# Building a Three-Helix Minibinder Against Serine Acetyltransferase: A Case Study in Recognition

The target is a bacterial serine acetyltransferase, an enzyme that helps turn serine into cysteine. The binder is a minibinder of 63 residues. Every structure and every binding outcome described here is computed; none has been measured at the bench.

Target sequence: MIDSKEKLKEYLKRDAAASGRSSVKASFCGDEIWKFQLSLRKLEYFTNKKGIAKKLSVLHKLYYNYKYHKYSLKLSFSIPINVIDKGFSIAHYGTIVISKYAKIGENFRIHEGVTIGATNGNTDAAVIGNNVFVASGAKIIGAVSIADDVAVGANAVVTKSIENAGTTWGGIPAKQISDKNSHANLNKVLFE

Starting binder sequence: MDDDFSDFSSFKRMIEEEAAELAENSDGPEEREKIRAAAEAMLRLMASDGDDDEDEAIFEAFS

Folding the sequences together gives this model.
């Protein structure tokens, strides 16, 4: 949870590294996915910070909420604050839906077309470990656990927990299709 | 109509209203000016798309 400037800098540095960026600065033109990520993390900071600065942070929250909302709509993202740990990277614009009840670990990488959803009337959603990769169009539904270093293949439908760390899962419903971990699908700098 | 909550105008109105309320309840003229200046910068930068250096100044306001 980002509740200090130090944590914000740490998250942005890790997100940048995960995204293959040498800098946390957005390009002047384009770069909408990174501008979304900057607004997401800054909104987390101003939402979570406490004390006397909380009173004045209302203006910052409105400003960064506007930027977050603008880029969310532009990119077709429904990605909540305070769900995803540091090292988050997004491969493409296009519809992404993540439940606010999910808990997602470090170095999470996702493609477009992905849904991480709760079941109807349930406030529980996926608990996803570290270094997980979710390919284009995959669906992760319900209160499932996903172990560290798992790769979820394109268009896979995960409805049961994945307990075996460092494996690849695919199909409908998802089944293990190899013993390969997720790391080939993540930025190598995260493992050096 | 400019009542769409995804609309730029709706967010500008919310910032203007909140800035006015904060200024009314401030601890004096120095705090009021900081609030006014920050809100003015925010409103200006909402009209621009992606000036990262000015966005950094917004982030640092009230530090």

## The site

The target presents a helical surface with two characters. One is greasy and aromatic: Leu8, Tyr45, Phe46, Leu56, Leu59, Leu62, Tyr63 and Tyr66. The other is strongly basic, with Lys5, Lys35, Lys42, Lys55, Lys67 and Lys70 spread around it.

The starting binder meets it with three helices. Helix 1 lays Phe8, Phe11, Met14, Ile15, Glu18, Ala19 and Leu22 along the target's helices. Helix 2 adds Met42, Leu45 and Met46, centred on the target's Tyr63. The loop after it carries Asp49, helix 3 carries Asp55, Ile58, Phe59 and Glu60, and the chain ends in a short tail, Ala61 to Ser63. Each mutant below is compared with the incumbent, the best design so far.

## Phe59 to Tyr with Ser63 to Trp

This mutant swaps Phe59, on helix 3, for Tyr and Ser63, the last residue, for Trp. It is predicted to diminish binding, so the starting design remains the incumbent. Phe59 sits among the target's Leu8, Lys42, Tyr45, Phe46 and Tyr64; Tyr59 keeps Leu8, Tyr45 and Phe46, gains Lys5, and loses Lys42 and Tyr64. At the tail, Ser63 gives up its hydrogen bond to the target's Lys5, while Trp63 rests on Leu56 instead. The lost polar contact may matter, since Trp is a poor substitute for a small hydroxyl side chain.

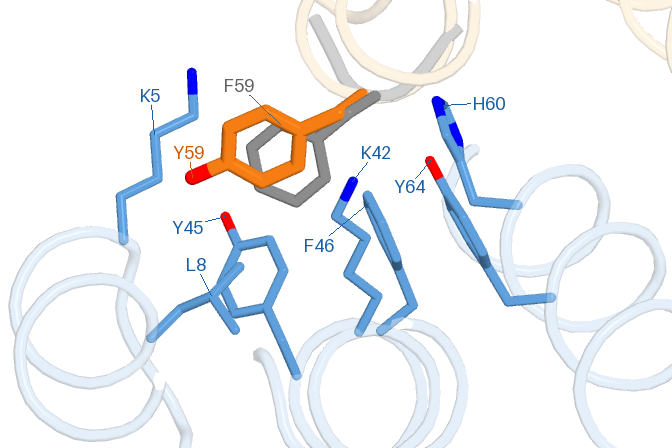
Phe59 to Tyr, with the old side chain in gray, the new one in orange and target residues including Leu8, Tyr45, Phe46 and Tyr64 in blue. Dashes in these pictures mark polar contacts in a single prediction; the text follows the consensus of the predictions, so the two can differ.

## Glu18 to Phe with Asn25 to Asp

Both swaps fall on helix 1: Glu18 becomes Phe, and Asn25 becomes Asp. The pair is expected to hurt binding badly, and the incumbent stands. Glu18 lies against the target's Val58 and Leu59; Phe18 keeps both and adds Lys55. Asn25 has only a marginal contact with Lys55, which Asp25 turns into a salt bridge. On paper both positions gain, so the contacts do not explain the large loss.

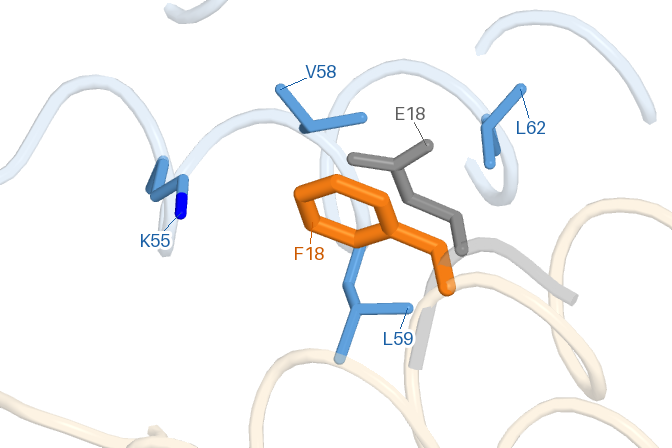
Glu18 to Phe, shown with the target's Lys55, Val58, Leu59 and Leu62.

## Leu22 to Pro with Phe62 to Asn

Here Leu22, in helix 1, becomes Pro, and Phe62, in the tail, becomes Asn. Predicted affinity decreases, and neither swap is kept. Leu22 covers the target's Lys55 and Leu59, but Pro22 has only a slight contact with Lys55. Phe62 touches Leu56 and His60; Asn62 holds His60 and trades Leu56 for Phe46. The whole binder also shifts, and Glu60 loses its salt bridge to the target's Lys5. Proline fits poorly inside a helix, which is a likely contributor to the trouble.

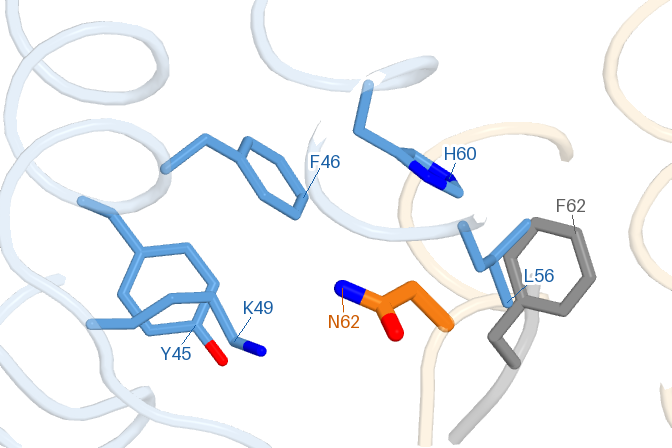
Phe62 to Asn, shown with the target's Phe46, Leu56 and His60 among its neighbours.

## Met42 to Phe with Phe59 to Gln

Met42, on helix 2, becomes Phe, while Phe59, on helix 3, becomes Gln. The mutant scores below the incumbent in predicted binding, and the incumbent is unchanged. Phe42 reaches the same target residues as Met42: Leu59, His60 and Tyr63. Gln59, however, keeps only Phe46 from the old aromatic neighbourhood and adds His60. Nearby, Asp55 loses its salt bridge to the target's Lys42. A polar amide is probably a weak replacement for an aromatic ring in this greasy pocket.

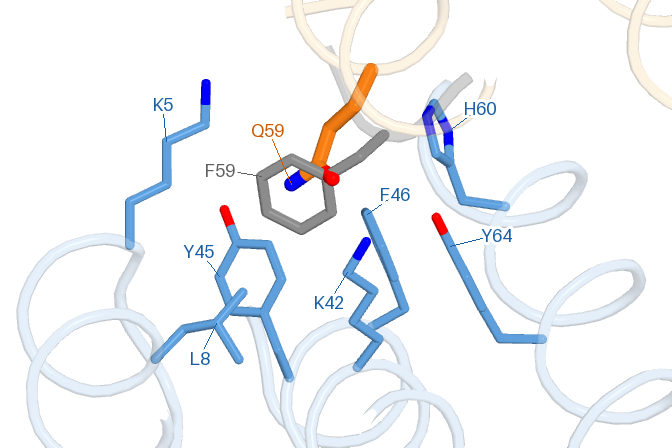
Phe59 to Gln, shown with the target's Leu8, Lys42, Tyr45, Phe46 and Tyr64.

## Asp49 to Tyr with Asp52 to Arg

Two acids change: Asp49, in the loop after helix 2, to Tyr, and Asp52, at the start of helix 3, to Arg. The combination is predicted to diminish binding and is set aside. Asp49 forms salt bridges with the target's Lys70 and Lys74 and a hydrogen bond to Tyr71; Tyr49 has only faint contacts there. Asp52 is itself a light contact, near Lys25, Ala26 and Leu38 of the target, and Arg52 merely grazes Phe28. Removing negative charge, and adding positive charge, plausibly suits this lysine-rich surface badly.

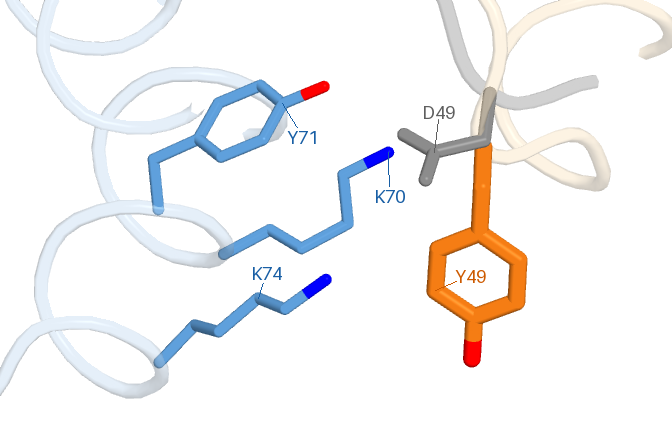
Asp49 to Tyr, shown with the target's Lys70, Tyr71 and Lys74.

## Asp49 to Ala with Phe62 to Val

Asp49 now becomes Ala, and Phe62 in the tail becomes Val. This pair, too, is expected to hurt, leaving the incumbent in place. Ala49 makes no lasting contact with the target, so both salt bridges and the hydrogen bond to Tyr71 disappear. Val62 keeps only a light touch on Leu56 and His60, where Phe62 sat firmly. Both side chains are smaller than the ones they replace, and the lost charge and lost bulk may each contribute.

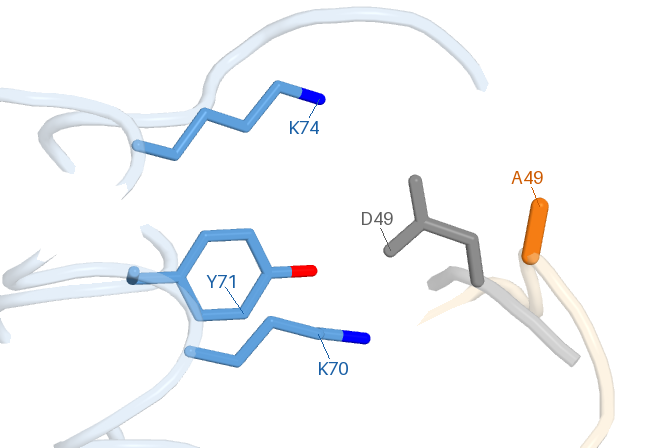
Asp49 to Ala, shown with the target's Lys70, Tyr71 and Lys74.

## Glu18 to Gln with Met42 to Tyr

Glu18, on helix 1, becomes Gln, and Met42, on helix 2, becomes Tyr. Predicted affinity decreases, so the incumbent is retained. Gln18 stays on the target's Val58 but exchanges Leu59 for Leu62. Tyr42 keeps all three of Met42's neighbours and adds a hydrogen bond to His60. Elsewhere, Ile58 loses its backbone hydrogen bond to His60 and its contact with Tyr63, though new salt bridges form at Asp27 and Glu56. With gains and losses so mixed, the contacts give no clear reason.

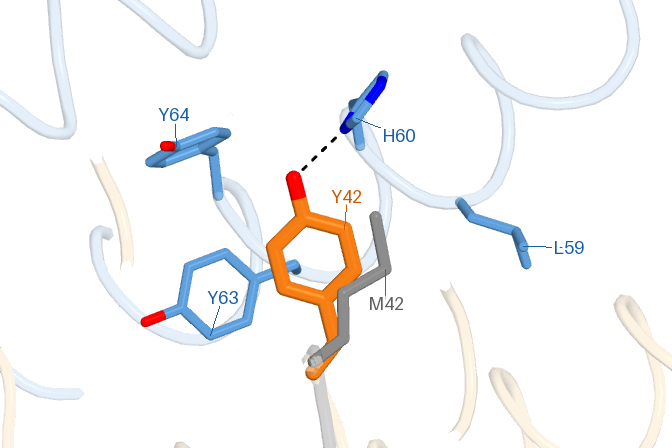
Met42 to Tyr, shown with the target's Leu59, His60, Tyr63 and Tyr64.

## Ala38 to Leu with Asp52 to Glu

Ala38, on helix 2, becomes Leu, and Asp52, at the start of helix 3, becomes Glu. The mutant is predicted to boost binding, and with both swaps it becomes the new incumbent. Ala38 has no steady contact with the target; Leu38 lightly meets Leu59 and His60. Glu52 makes more of its position than Asp52, resting on the target's Lys25 and forming a salt bridge with Lys42. The longer acid probably reaches the lysines better, though the two swaps are not separated.

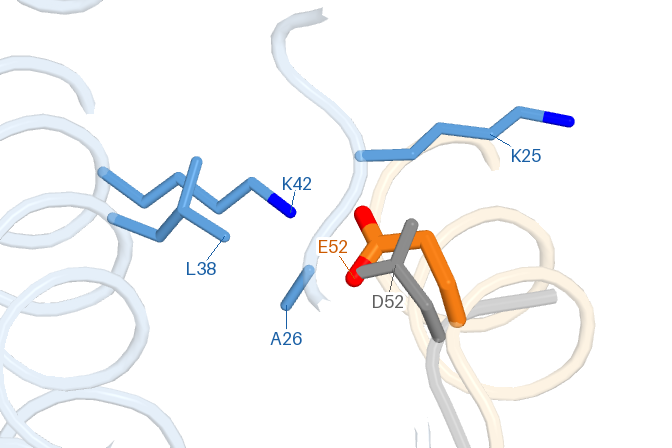
Asp52 to Glu, shown with the target's Lys25, Ala26, Leu38 and Lys42.

## Phe11 to His with Glu60 to Ile

Phe11, on helix 1, becomes His, and Glu60, near the end of helix 3, becomes Ile. This mutant scores below the incumbent in predicted binding and is not carried forward. Phe11 spans the target's Asn65, Tyr66 and His69, whereas His11 holds only Tyr66. Glu60 has a salt bridge to Lys5, and Ile60 has no steady contact at all. Ile cannot replace that charge pairing, a plausible part of the loss.

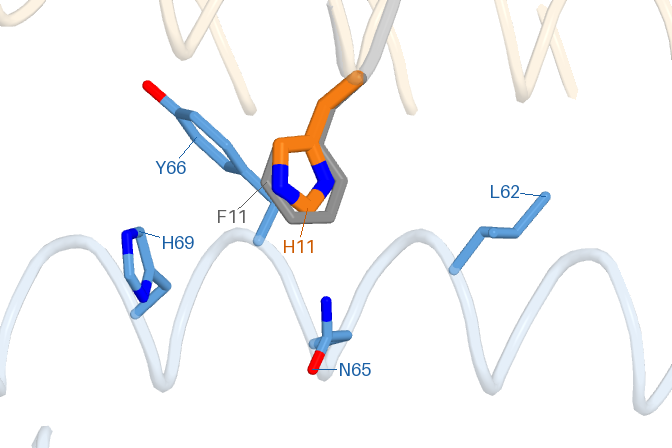
Phe11 to His, shown with the target's Leu62, Asn65, Tyr66 and His69.

## Phe11 to Thr with Ser63 to Thr

Phe11 is swapped again, this time for Thr, and Ser63 at the tail also becomes Thr. Predicted affinity is essentially unchanged, and the incumbent keeps its place. Thr11, like His11, retains only Tyr66 of the target. Thr63 keeps the hydrogen bond to Lys5, adds a second through its backbone, and rests on Phe46. The tail's gains may offset the loss on helix 1, but the pair cannot prove it.

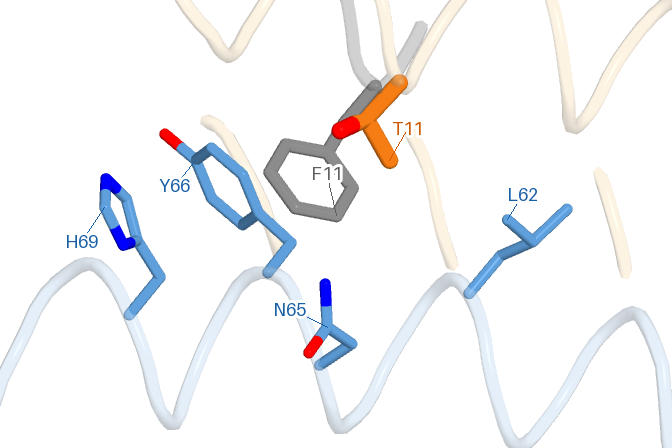
Phe11 to Thr, shown with the target's Leu62, Asn65, Tyr66 and His69.

## Met42 to Thr with Asp51 to Trp

Met42 becomes Thr on helix 2, and Asp51, in the loop before helix 3, becomes Trp. Binding is predicted to diminish sharply, and both swaps are dropped. Thr42 holds the target's Tyr63 but loses Leu59 and His60. Trp51 leaves Phe28 for Lys35 and Leu38 of the target. Around them, Asp55 loses its salt bridge to Lys67, and Glu52 comes away from Lys25. Thr is shorter and less greasy than Met, which may account for some of the damage.

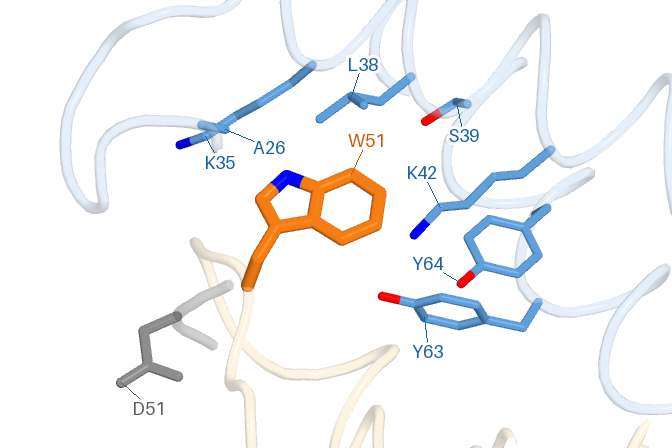
Asp51 to Trp, shown with the target's Lys35, Leu38 and Lys42 among its neighbours.

## Phe5 to Gly with Met42 to Tyr

Phe5, near the start of helix 1, becomes Gly, and Met42 becomes Tyr once more. The mutant scores level with the incumbent in predicted binding, so nothing changes hands. Neither Phe5 nor Gly5 has a steady contact with the target. Tyr42 again keeps Leu59, His60 and Tyr63 and gains a hydrogen bond to His60. Leu38 settles more firmly, but Ile58 loses its backbone hydrogen bond to His60 and its hold on Tyr63, a trade consistent with no net gain.

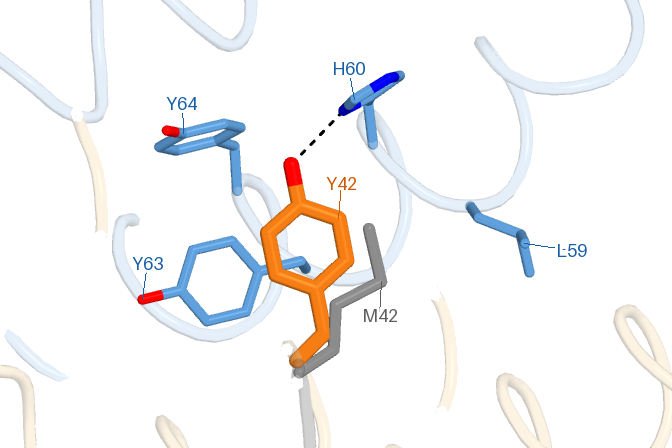
Met42 to Tyr beside Phe5 to Gly, shown with the target's Leu59, His60, Tyr63 and Tyr64.

## Asp55 to Glu with Ser63 to Thr

Asp55, on helix 3, becomes Glu, and Ser63 becomes Thr. Predicted affinity increases, and this mutant takes over as incumbent, carrying both swaps. Glu55 keeps the hydrogen bond to the target's Tyr63 and the salt bridge to Lys67, though the backbone hydrogen bond to Tyr64 goes. Thr63 again bonds to Lys5 through side chain and backbone and rests on Phe46. Asp49 gains a salt bridge to Lys67, and Glu52 a hydrogen bond to the backbone of Ala26. Thr's extra methyl group may help at Phe46, but the credit stays shared.

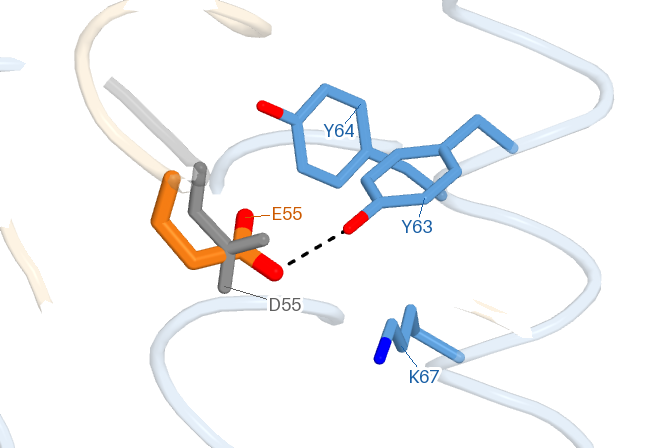
Asp55 to Glu, shown with the target's Tyr63, Tyr64 and Lys67.

## Leu38 to Trp with Ile58 to Trp

Two greasy residues become Trp: Leu38 on helix 2 and Ile58 on helix 3. The double swap is expected to hurt binding severely, and the incumbent holds. Trp38 lies on the target's Leu56, Leu59 and His60, more than Leu38 manages. Trp58 touches His60, Tyr63 and Tyr64 but lacks Ile58's backbone hydrogen bond to His60. Contacts grow while the prediction falls; one possibility is that two such large side chains crowd the interface.

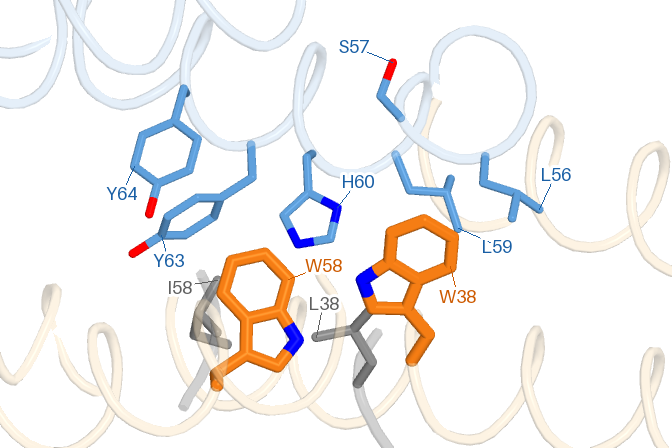
Leu38 to Trp and Ile58 to Trp, shown with the target's Leu56, Leu59, His60, Tyr63 and Tyr64.

## Leu38 to Glu with Asp49 to Glu

Leu38 becomes Glu, and Asp49, in the loop, also becomes Glu. The result is predicted to bind less well than the incumbent, which survives. Glu38 contacts the target's Leu59 and His60 and hydrogen-bonds to His60. Glu49 keeps the salt bridge to Lys70 but not the one to Lys67. Glu52 also loses its contacts with Lys25 and Ala26. Placing a charge beside Leu59 may be costly, even with a new hydrogen bond.

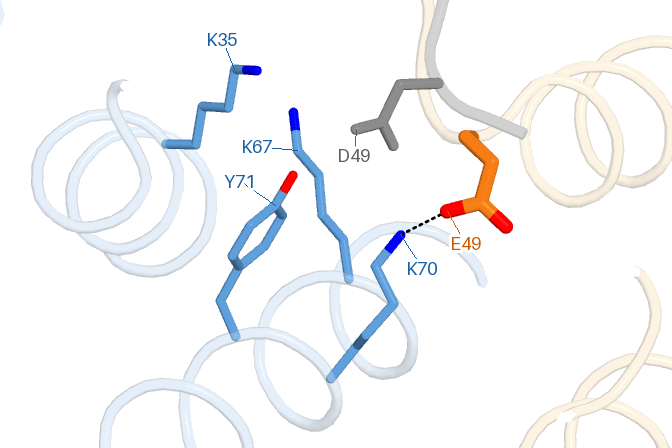
Asp49 to Glu, shown with the target's Lys35, Lys67, Lys70 and Tyr71.

## Asp3 to Leu with Met42 to Tyr

Asp3, at the start of helix 1, becomes Leu, alongside another Met42 to Tyr. Predicted affinity decreases, and the incumbent is kept. Position 3 has no steady contact with the target before or after. Tyr42 repeats its pattern, with the same three neighbours plus a hydrogen bond to His60. Meanwhile Asp49 loses its salt bridge to Lys67, and Leu45 its backbone hydrogen bond to the same lysine. These losses may outweigh the gain at His60.

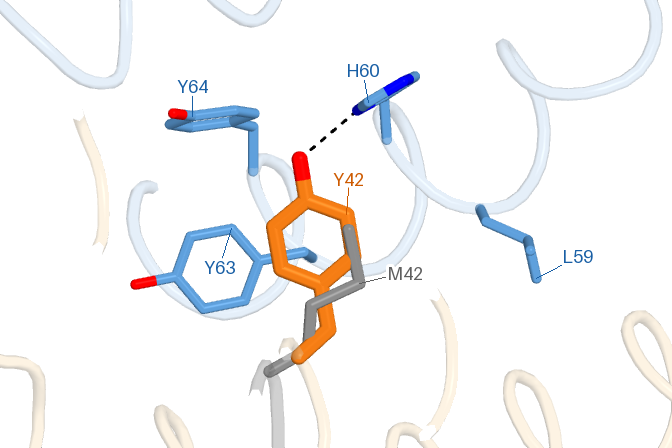
Met42 to Tyr beside Asp3 to Leu, shown with the target's Leu59, His60, Tyr63 and Tyr64.

## Ile35 to Val with Met42 to Lys

Both swaps are on helix 2: Ile35 becomes Val, and Met42 becomes Lys. Binding is predicted to suffer a large loss, and the incumbent is untouched. Val35, like Ile35, makes only light contact with the target, near Leu56 and Leu59. Lys42 hydrogen-bonds to His60 and stays near Tyr63, but lets go of Leu59. Adding positive charge to a surface already rich in lysine is a plausible reason for the drop.

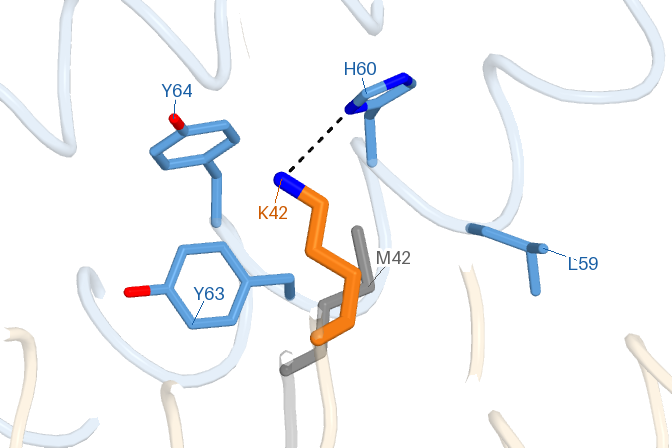
Met42 to Lys, shown with the target's Leu59, His60, Tyr63 and Tyr64.

## The final design

The best design is the incumbent that carries Leu38, Glu52, Glu55 and Thr63. It is predicted to bind far better than the starting design.

Final binder sequence: MDDDFSDFSSFKRMIEEEAAELAENSDGPEEREKIRALAEAMLRLMASDGDEDEEEAIFEAFT

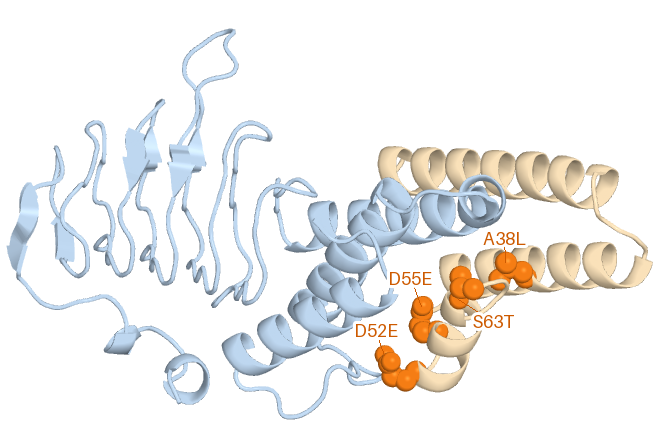
The whole final complex, with the target in pale blue, the binder in pale orange and the side chains that differ from the start as orange spheres.

## What this target wants from a binder

The predictions favor a greasy core ringed by acids. Along helix 1, Phe8, Phe11, Met14, Ile15, Ala19 and Leu22 cover the target's leucines and Tyr66. Phe11 may have some leeway, since Thr there, paired with a tail swap, breaks even. On helix 2, Met42 is best left alone: Phe, Thr and Lys all come with losses, and Tyr at best draws level despite its extra hydrogen bond. Position 38 favors a medium-sized greasy side chain, with Leu ahead of Trp or Glu in the pairs tried.

On helix 3, Phe59 calls for a plain aromatic ring; the Tyr and Gln mutants both fall short. Phe62 in the tail likewise appears better than Asn or Val.

The lysines call for acids of the right length. Position 49 favors Asp over Tyr, Ala and even Glu, while positions 52 and 55 appear to favor Glu. Glu60 is worth keeping for Lys5, and a small hydroxyl residue suits position 63, with Thr looking at least as good as Ser.

What to avoid is positive charge facing the lysines, proline within helix 1, and bulk added merely to gain contacts: several mutants touch more of the target and still score worse. Because every mutant carries two swaps, these lessons about single positions remain inferences, strongest where different partners lead to the same result.